# Reading a nanobody interface on an Endozoicomonas protein

The surface this nanobody covers, on an oxidative damage protection protein from Endozoicomonas, runs from helices bearing aromatic and charged side chains across to neighbouring strands. Every structure and outcome here is computed, and no binding has been measured.

Target: MTRMVHCVRLKKEAEGLMVPPLPGPKGQWVFENVSQEAWTEWQIHQTRLINEKHLNLMQPEARQYLTEQMDKYFKGEAVDAADGYVPETK

Starting nanobody: QVQLVESGGGLVRTGGSLRLSCAASGSISSDTITKWYRQAPGLQREWIATILPNGETNYASSVEGRFTGSRENEETVYLYLNNLEPEDTAVYYCEVFDFETAEEYWGQGTQVTVSS

In silico complex, binder last:
Amino acid sequence: MTRMVHCVRLKKEAEGLMVPPLPGPKGQWVFENVSQEAWTEWQIHQTRLINEKHLNLMQPEARQYLTEQMDKYFKGEAVDAADGYVPETK
Amino acid sequence: QVQLVESGGGLVRTGGSLRLSCAASGSISSDTITKWYRQAPGLQREWIATILPNGETNYASSVEGRFTGSRENEETVYLYLNNLEPEDTAVYYCEVFDFETAEEYWGQGTQVTVSS
Repeated sequence: MTRMVHCVRLKKEAEGLMVPPLPGPKGQWVFENVSQEAWTEWQIHQTRLINEKHLNLMQPEARQYLTEQMDKYFKGEAVDAADGYVPETK
Repeated sequence: QVQLVESGGGLVRTGGSLRLSCAASGSISSDTITKWYRQAPGLQREWIATILPNGETNYASSVEGRFTGSRENEETVYLYLNNLEPEDTAVYYCEVFDFETAEEYWGQGTQVTVSS
């Protein structure tokens, strides 16, 4: 069954995700407010950030950074370019 | 505990205008997304507007061009309803999602009634 959402990123009705992509209330919010297209665009950007900034996902600082960038994406704020500043991991 | 209070509803004639407000009582962050919904008797709740933290807005096609959302400050958002028609009769709700705390809040609703 295809479901539609009013996607906050695309600002139009678009095909939504089949299931929440994250656990908890934020995942439910994304499920209700973000289209499959916008989620895919974020995942592509997230992969570029990880690769080009050499983020180590075993480190909590890297995961926190990616969460902050994801939140910016959905709030309509500017996200970091792949070659921008990356907080030191320790 | 945050509570949302909608206000500004009432009875208005076709072609009239109203300003709804959604005000938070309590501590709420600057990282909130406010959405407006409406529900007419016997119908499903309908999303009508979203106001992002940076002030950007988007609208359902049924109200675009007639309704305008704006953020007054961190605690208060308005929805201006213009050129109202009887089909706009509904209880209007605001919902706030706080991205900092991942908490969702709903108001109890304000009735808008549009007479012909």

Numbering is sequential along each chain, not by an antibody scheme. The binder's CDR1 and CDR3 face the helices around the target's W29 and K75, while CDR2 reaches toward the target's K11. Each mutant is compared with the baseline, the best design so far.

## 1. Position 54

N54, in the binder's CDR2, hydrogen-bonds to the backbone of the target's G76. Is N to G at position 54 predicted to make a stronger or weaker binder?

Neither; it is about on par, and the baseline stays. Glycine makes no lasting contact, while the binder's I33 picks up the target's K75. The hydrogen bond seems dispensable.

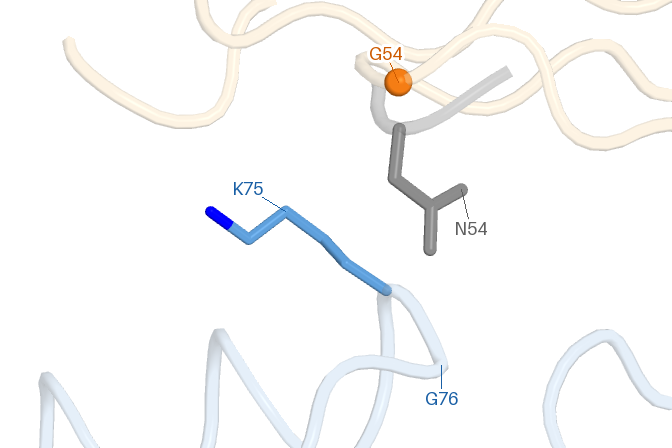
N to G at position 54 beside target K75 and G76, with the old side chain gray, the new orange and target residues blue. Here and below, any dashes link polar atoms that lie close in one sampled model; some don't hold up in repeat predictions, and the text doesn't count them.

## 2. Positions 33 and 99

I33 in CDR1 rests on the target's W29; F99 in CDR3 meets its K26, W29, D71 and K75. With I to V at position 33 and F to E at position 99, is predicted binding worse?

Yes, it is worse, and no reliable pose emerges. A carboxylate near the target's D71 may be unwelcome, but the edits are not separated here.

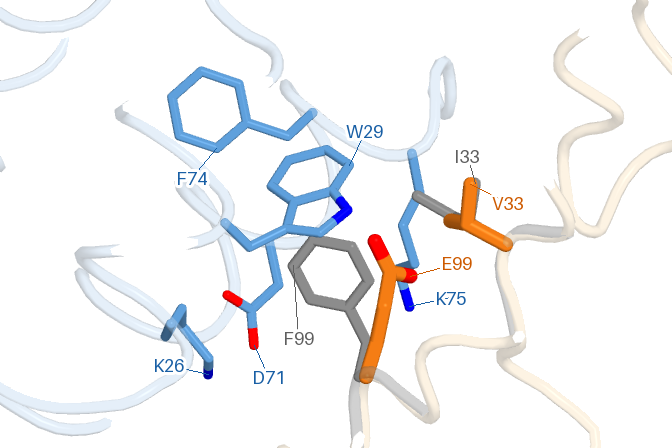
V33 and E99 laid onto the baseline pose, with target W29, D71 and K75.

## 3. Positions 54 and 58

N54 bonds to the target's G76 backbone, and N58, also in CDR2, touches its K11. Do N to F at position 54 and N to E at position 58 weaken or strengthen predicted binding?

They weaken it. The modelled placement is uncertain, so contacts cannot tell us which edit matters.

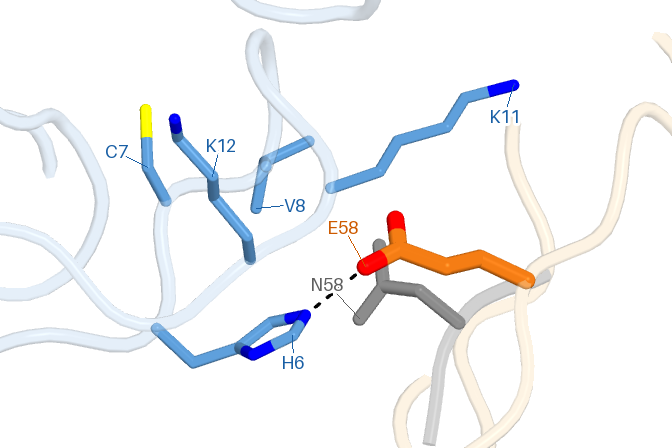
N to E at position 58, near target H6, V8 and K11.

## 4. Positions 52 and 58

L52 in CDR2 only grazes the target's F74, K75 and G76, while N58 touches its K11. Which way do L to F at position 52 and N to D at position 58 shift predicted affinity?

Upward, and this mutant becomes the baseline. F52 lies against the target's V8, K11 and K75; D58 touches H6 and K11 and hydrogen-bonds to H6. The ring plausibly fills a gap and the acid suits a basic neighbourhood, though we cannot divide the credit.

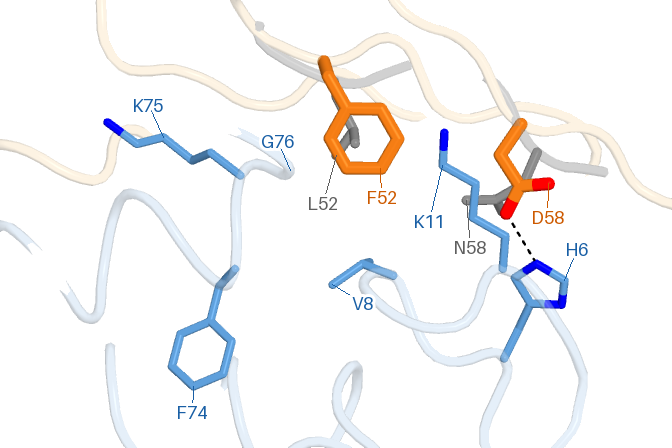
F52 and D58 replacing L52 and N58, with target H6, V8, K11 and K75.

## 5. Position 99

F99 now sits among the target's W29, D71, F74 and K75. What would you expect from F to K at position 99?

Expect much weaker binding, with no dependable pose. Lysine might pair with D71, but it probably cannot replace a flat, nonpolar ring among aromatic neighbours.

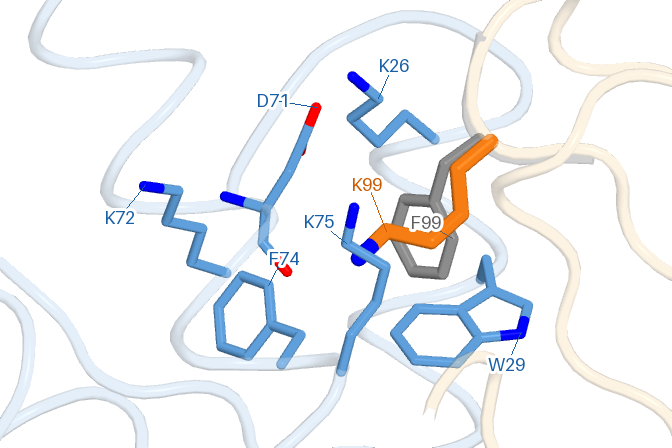
K99 laid onto the baseline pose, with target W29, D71, F74 and K75.

## 6. Position 58

D58 hydrogen-bonds to the target's H6 and touches K11. Is D to G at position 58 predicted to bind more strongly or more weakly?

Far more weakly, and the mutant finds no convincing placement. Removing the side chain presumably releases an anchor on the strands.

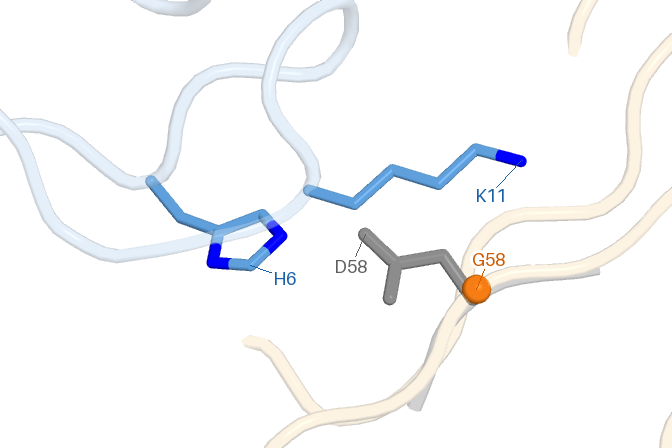
D to G at position 58, with target H6 and K11.

## 7. Position 33

I33 lies against the target's W29 and K75. Is I to R at position 33 worse for predicted binding?

Yes, much worse, leaving the pose unresolved. Arginine is long and positive, probably a poor match for a snug spot beside a lysine.

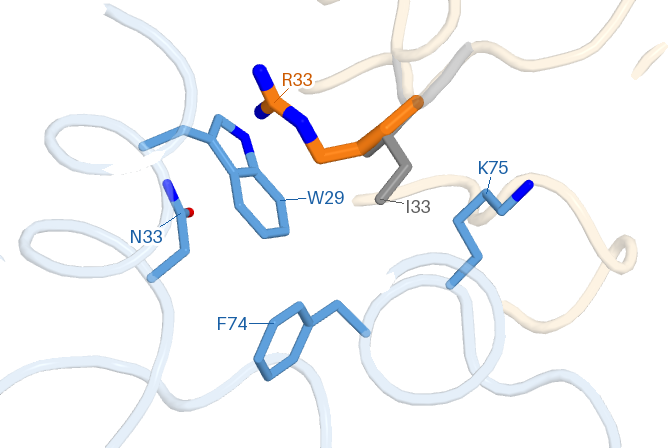
R33 laid onto the baseline pose, with target W29, N33, F74 and K75.

## 8. Position 33

Again we start from I33 against the target's W29 and K75. Does I to V at position 33, alone, weaken or strengthen predicted binding?

Neither; it holds steady, and we keep isoleucine. Valine retains W29 but lets go of K75, so a smaller branched hydrophobe seems sufficient. This also casts suspicion on glutamate in the second mutant.

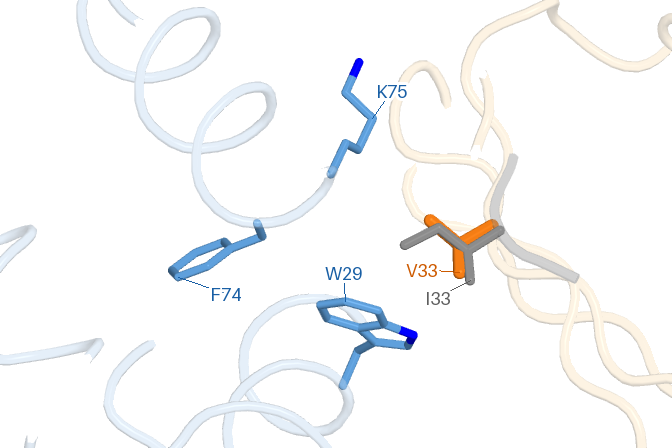
I to V at position 33, with target W29, F74 and K75.

## 9. Position 54

In this baseline N54 has no persistent partner on the target. Predict the direction in which N to K at position 54 shifts affinity.

Upward; affinity likely rises, and K54 joins the baseline. It touches the target's E77. Opposite charges may help, although no salt bridge appears.

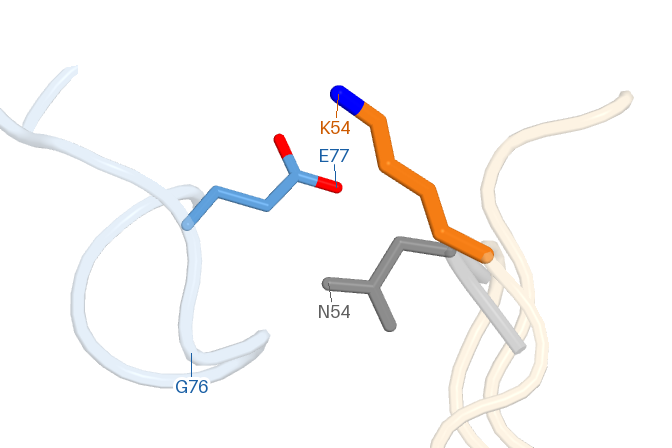
N to K at position 54, with target G76 and E77.

## 10. Position 99

F99 contacts the target's W29, D71, F74 and K75. What would you expect from F to Y at position 99, which adds just a hydroxyl?

Expect much weaker binding. Tyrosine keeps those neighbours and hydrogen-bonds to the target's F74 backbone, but the binder's F97 loses the target's P25. Accommodating the hydroxyl may displace CDR3, though the contacts hardly explain so large a drop.

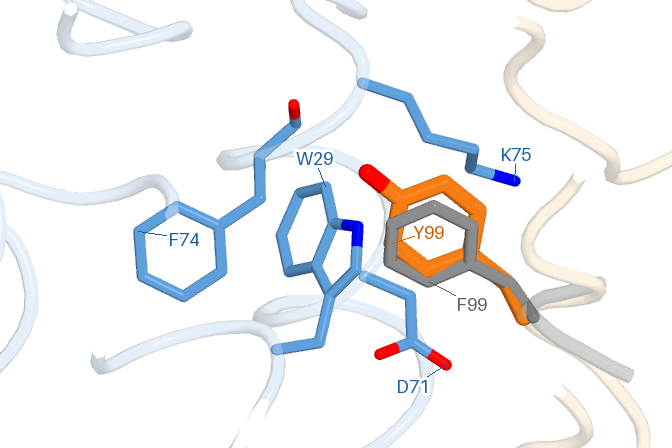
F to Y at position 99, with target W29, D71, F74 and K75.

## 11. Positions 35 and 99

K35 in CDR1 hydrogen-bonds to the target's N33, and F99 sits by its W29 and F74. Do K to D at position 35 and F to L at position 99 give a stronger or weaker predicted binder?

A far weaker one, without a trustworthy pose. One edit shortens a side chain and reverses its charge, and the other removes a ring; either could be responsible.

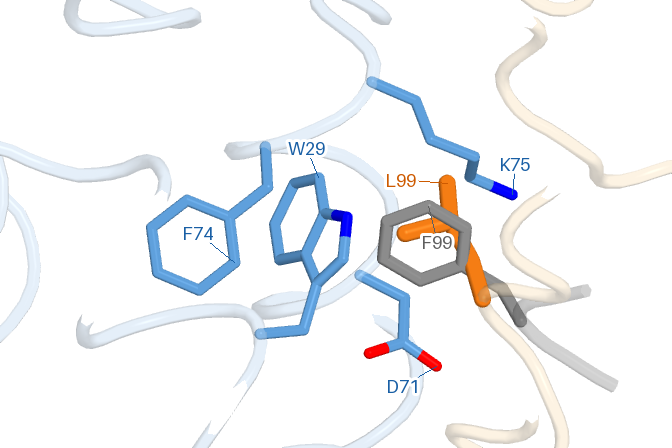
L99 laid onto the baseline pose, with target W29, D71, F74 and K75.

## 12. Position 58

D58 bonds to the target's H6 and leans on K11. Is D to S at position 58 worse for predicted binding?

Yes, far worse. Serine still touches K11 but loses the H6 bond, and the binder's F97 slips off the target's P25. Taken with glycine, this suggests that aspartate's reach and charge matter.

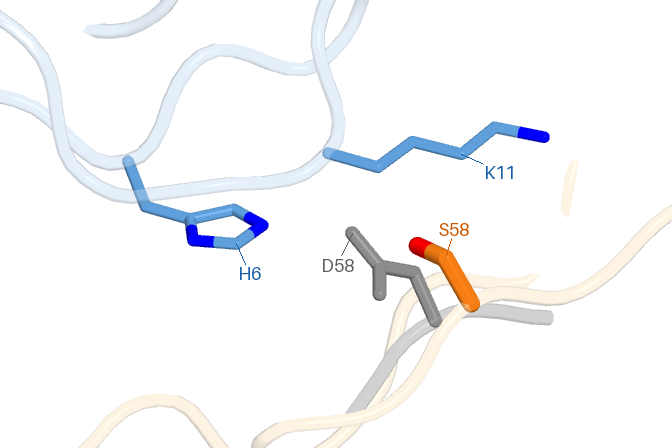
D to S at position 58, with target H6 and K11.

## 13. Positions 97 and 99

In CDR3, F97 covers the target's P25, K26 and W29, while F99 meets W29, D71, F74 and K75. Do F to L at position 97 and F to M at position 99 weaken or strengthen predicted binding?

They weaken it greatly, and no clear pose results. Both replacements are hydrophobic, so ring shape probably matters at one or both positions.

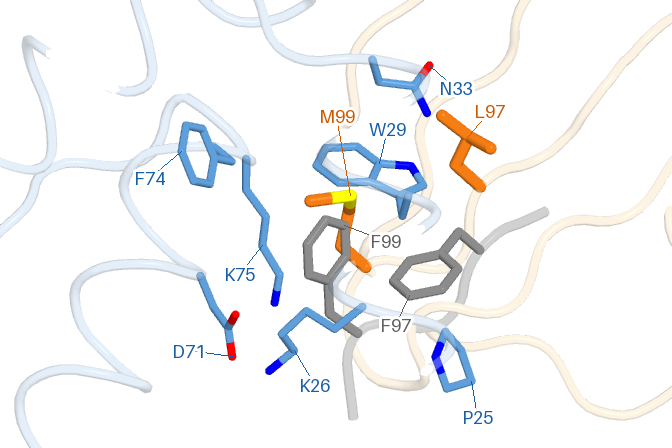
L97 and M99 replacing two phenylalanines, with target P25, W29, F74 and K75.

## 14. Positions 33 and 53

I33 touches the target's W29 and K75, and P53 in CDR2 also touches K75. Which way do I to V at position 33 and P to L at position 53 move predicted affinity?

Sharply downward. V33 keeps both partners, but L53 makes no stable contact, F52 loses the target's K11 and K54 loses its E77. Since valine was tolerated earlier, the likelier cause is losing a proline that shapes CDR2.

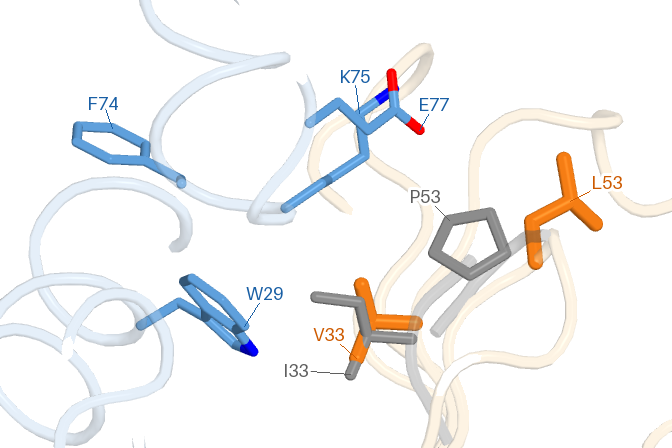
V33 and L53 replacing I33 and P53, with target W29, F74, K75 and E77.

## 15. Position 54

K54 touches the target's E77. What would you expect from K to Y at position 54?

Expect weaker binding. Yet tyrosine contacts the target's K75, G76 and E77 and hydrogen-bonds to the backbone of the first two. Positive charge near E77 may be worth more than this broader contact.

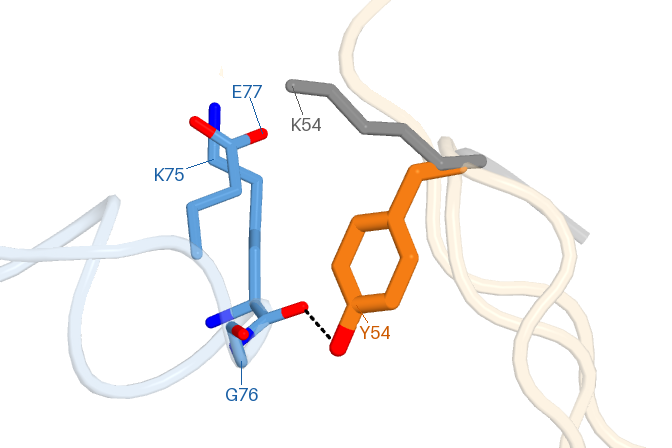
K to Y at position 54, with target K75, G76 and E77.

## 16. Position 33

I33 spans the target's W29 and K75. Is P in place of I at position 33 predicted to bind more strongly or more weakly?

More weakly. Proline keeps K75 but loses W29, and the binder's D31, F52 and P53 all lose the target's K75. F99 gains a backbone hydrogen bond to the target's K26, apparently too little compensation. Proline may distort CDR1.

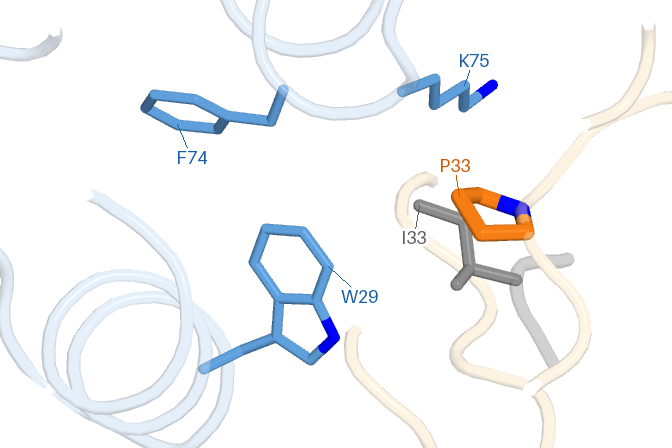
I to P at position 33, with target W29, F74 and K75.

## 17. Position 52

F52 reaches the target's V8, K11 and K75. Is F to G at position 52 worse for predicted binding?

Yes, much worse. Glycine holds no contact, and the binder's E56 loses its salt bridge to the target's K11. The ring probably both fills space and steadies that lysine.

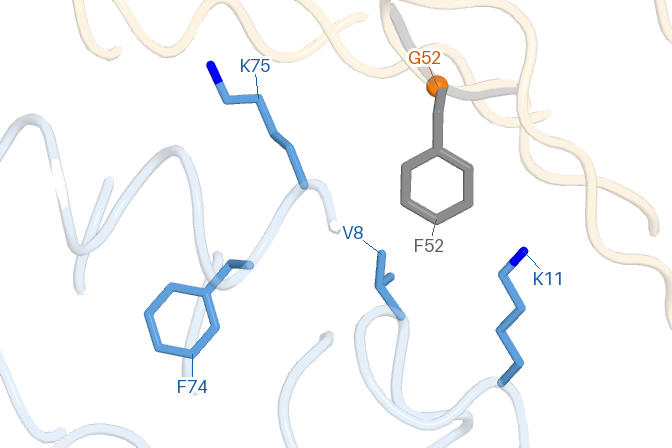
F to G at position 52, with target V8, K11, F74 and K75.

## 18. Position 31

D31 in CDR1 forms a salt bridge with the target's K75 and lies near its E77. Does D to S at position 31 weaken or strengthen predicted binding?

It strengthens it, and S31 enters the baseline. Serine hydrogen-bonds to K75, probably keeping a useful link while relieving repulsion from E77.

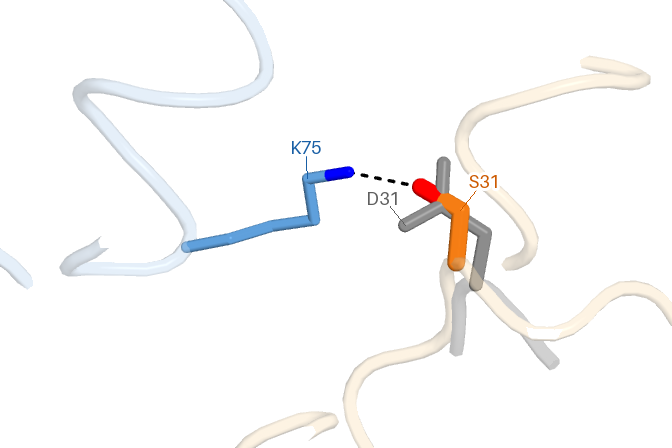
D to S at position 31, with target K75.

## 19. Position 31

S31 hydrogen-bonds to the target's K75. Predict the direction in which S to Y at position 31 shifts affinity.

Downward; affinity likely drops a long way, and the pose becomes uncertain. Tyrosine also offers a hydroxyl, but its ring may be too bulky here.

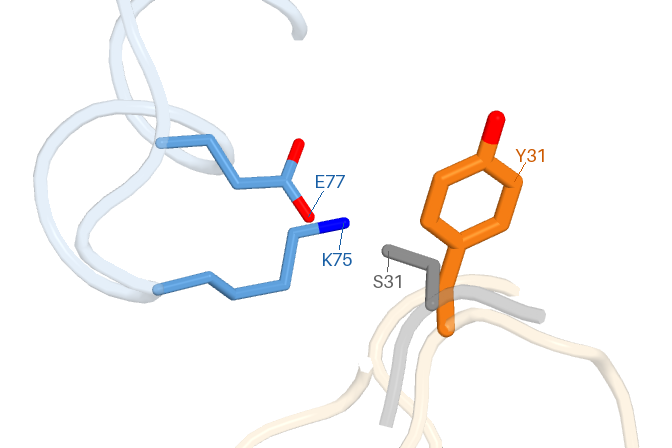
S to Y at position 31, with target K75 and E77.

## What the target wants

The best design carries S31, F52, K54 and D58. It is predicted to bind far better than the start, with moderate confidence in the modelled interface.

Final nanobody: QVQLVESGGGLVRTGGSLRLSCAASGSISSSTITKWYRQAPGLQREWIATIFPKGETDYASSVEGRFTGSRENEETVYLYLNNLEPEDTAVYYCEVFDFETAEEYWGQGTQVTVSS

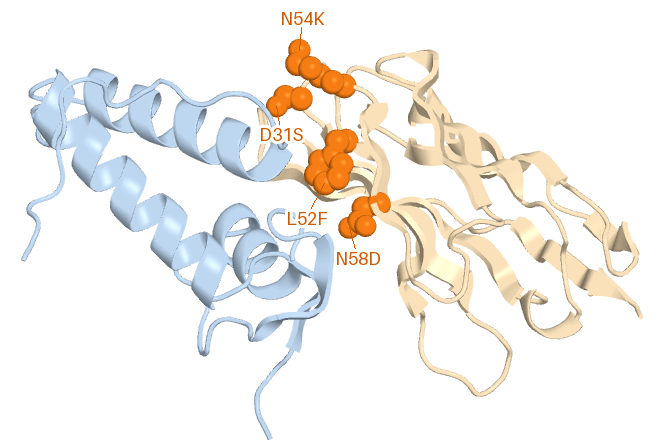
The final complex, with the target pale blue, the binder pale orange and side chains that differ from the start as orange spheres.

Around the target's W29, the predictions favor nonpolar side chains: phenylalanine at binder position 99, isoleucine or valine at 33, and probably phenylalanine at 97, which is never changed alone. At the strands they favor F52 against the target's V8 and K11, and D58 bonded to its H6. Near the target's K75 and E77, they favor a small neutral hydrogen-bonder at 31 and lysine at 54. The binder's P53 and K35 look worth keeping, on weaker evidence from paired edits.

They disfavor charge or an added hydroxyl at 99, arginine or proline at 33, bulk at 31, and trimming 52 or 58 to a very small residue. Extra hydrogen bonds are no guarantee: tyrosine adds them at both 54 and 99, and predicted binding falls each time.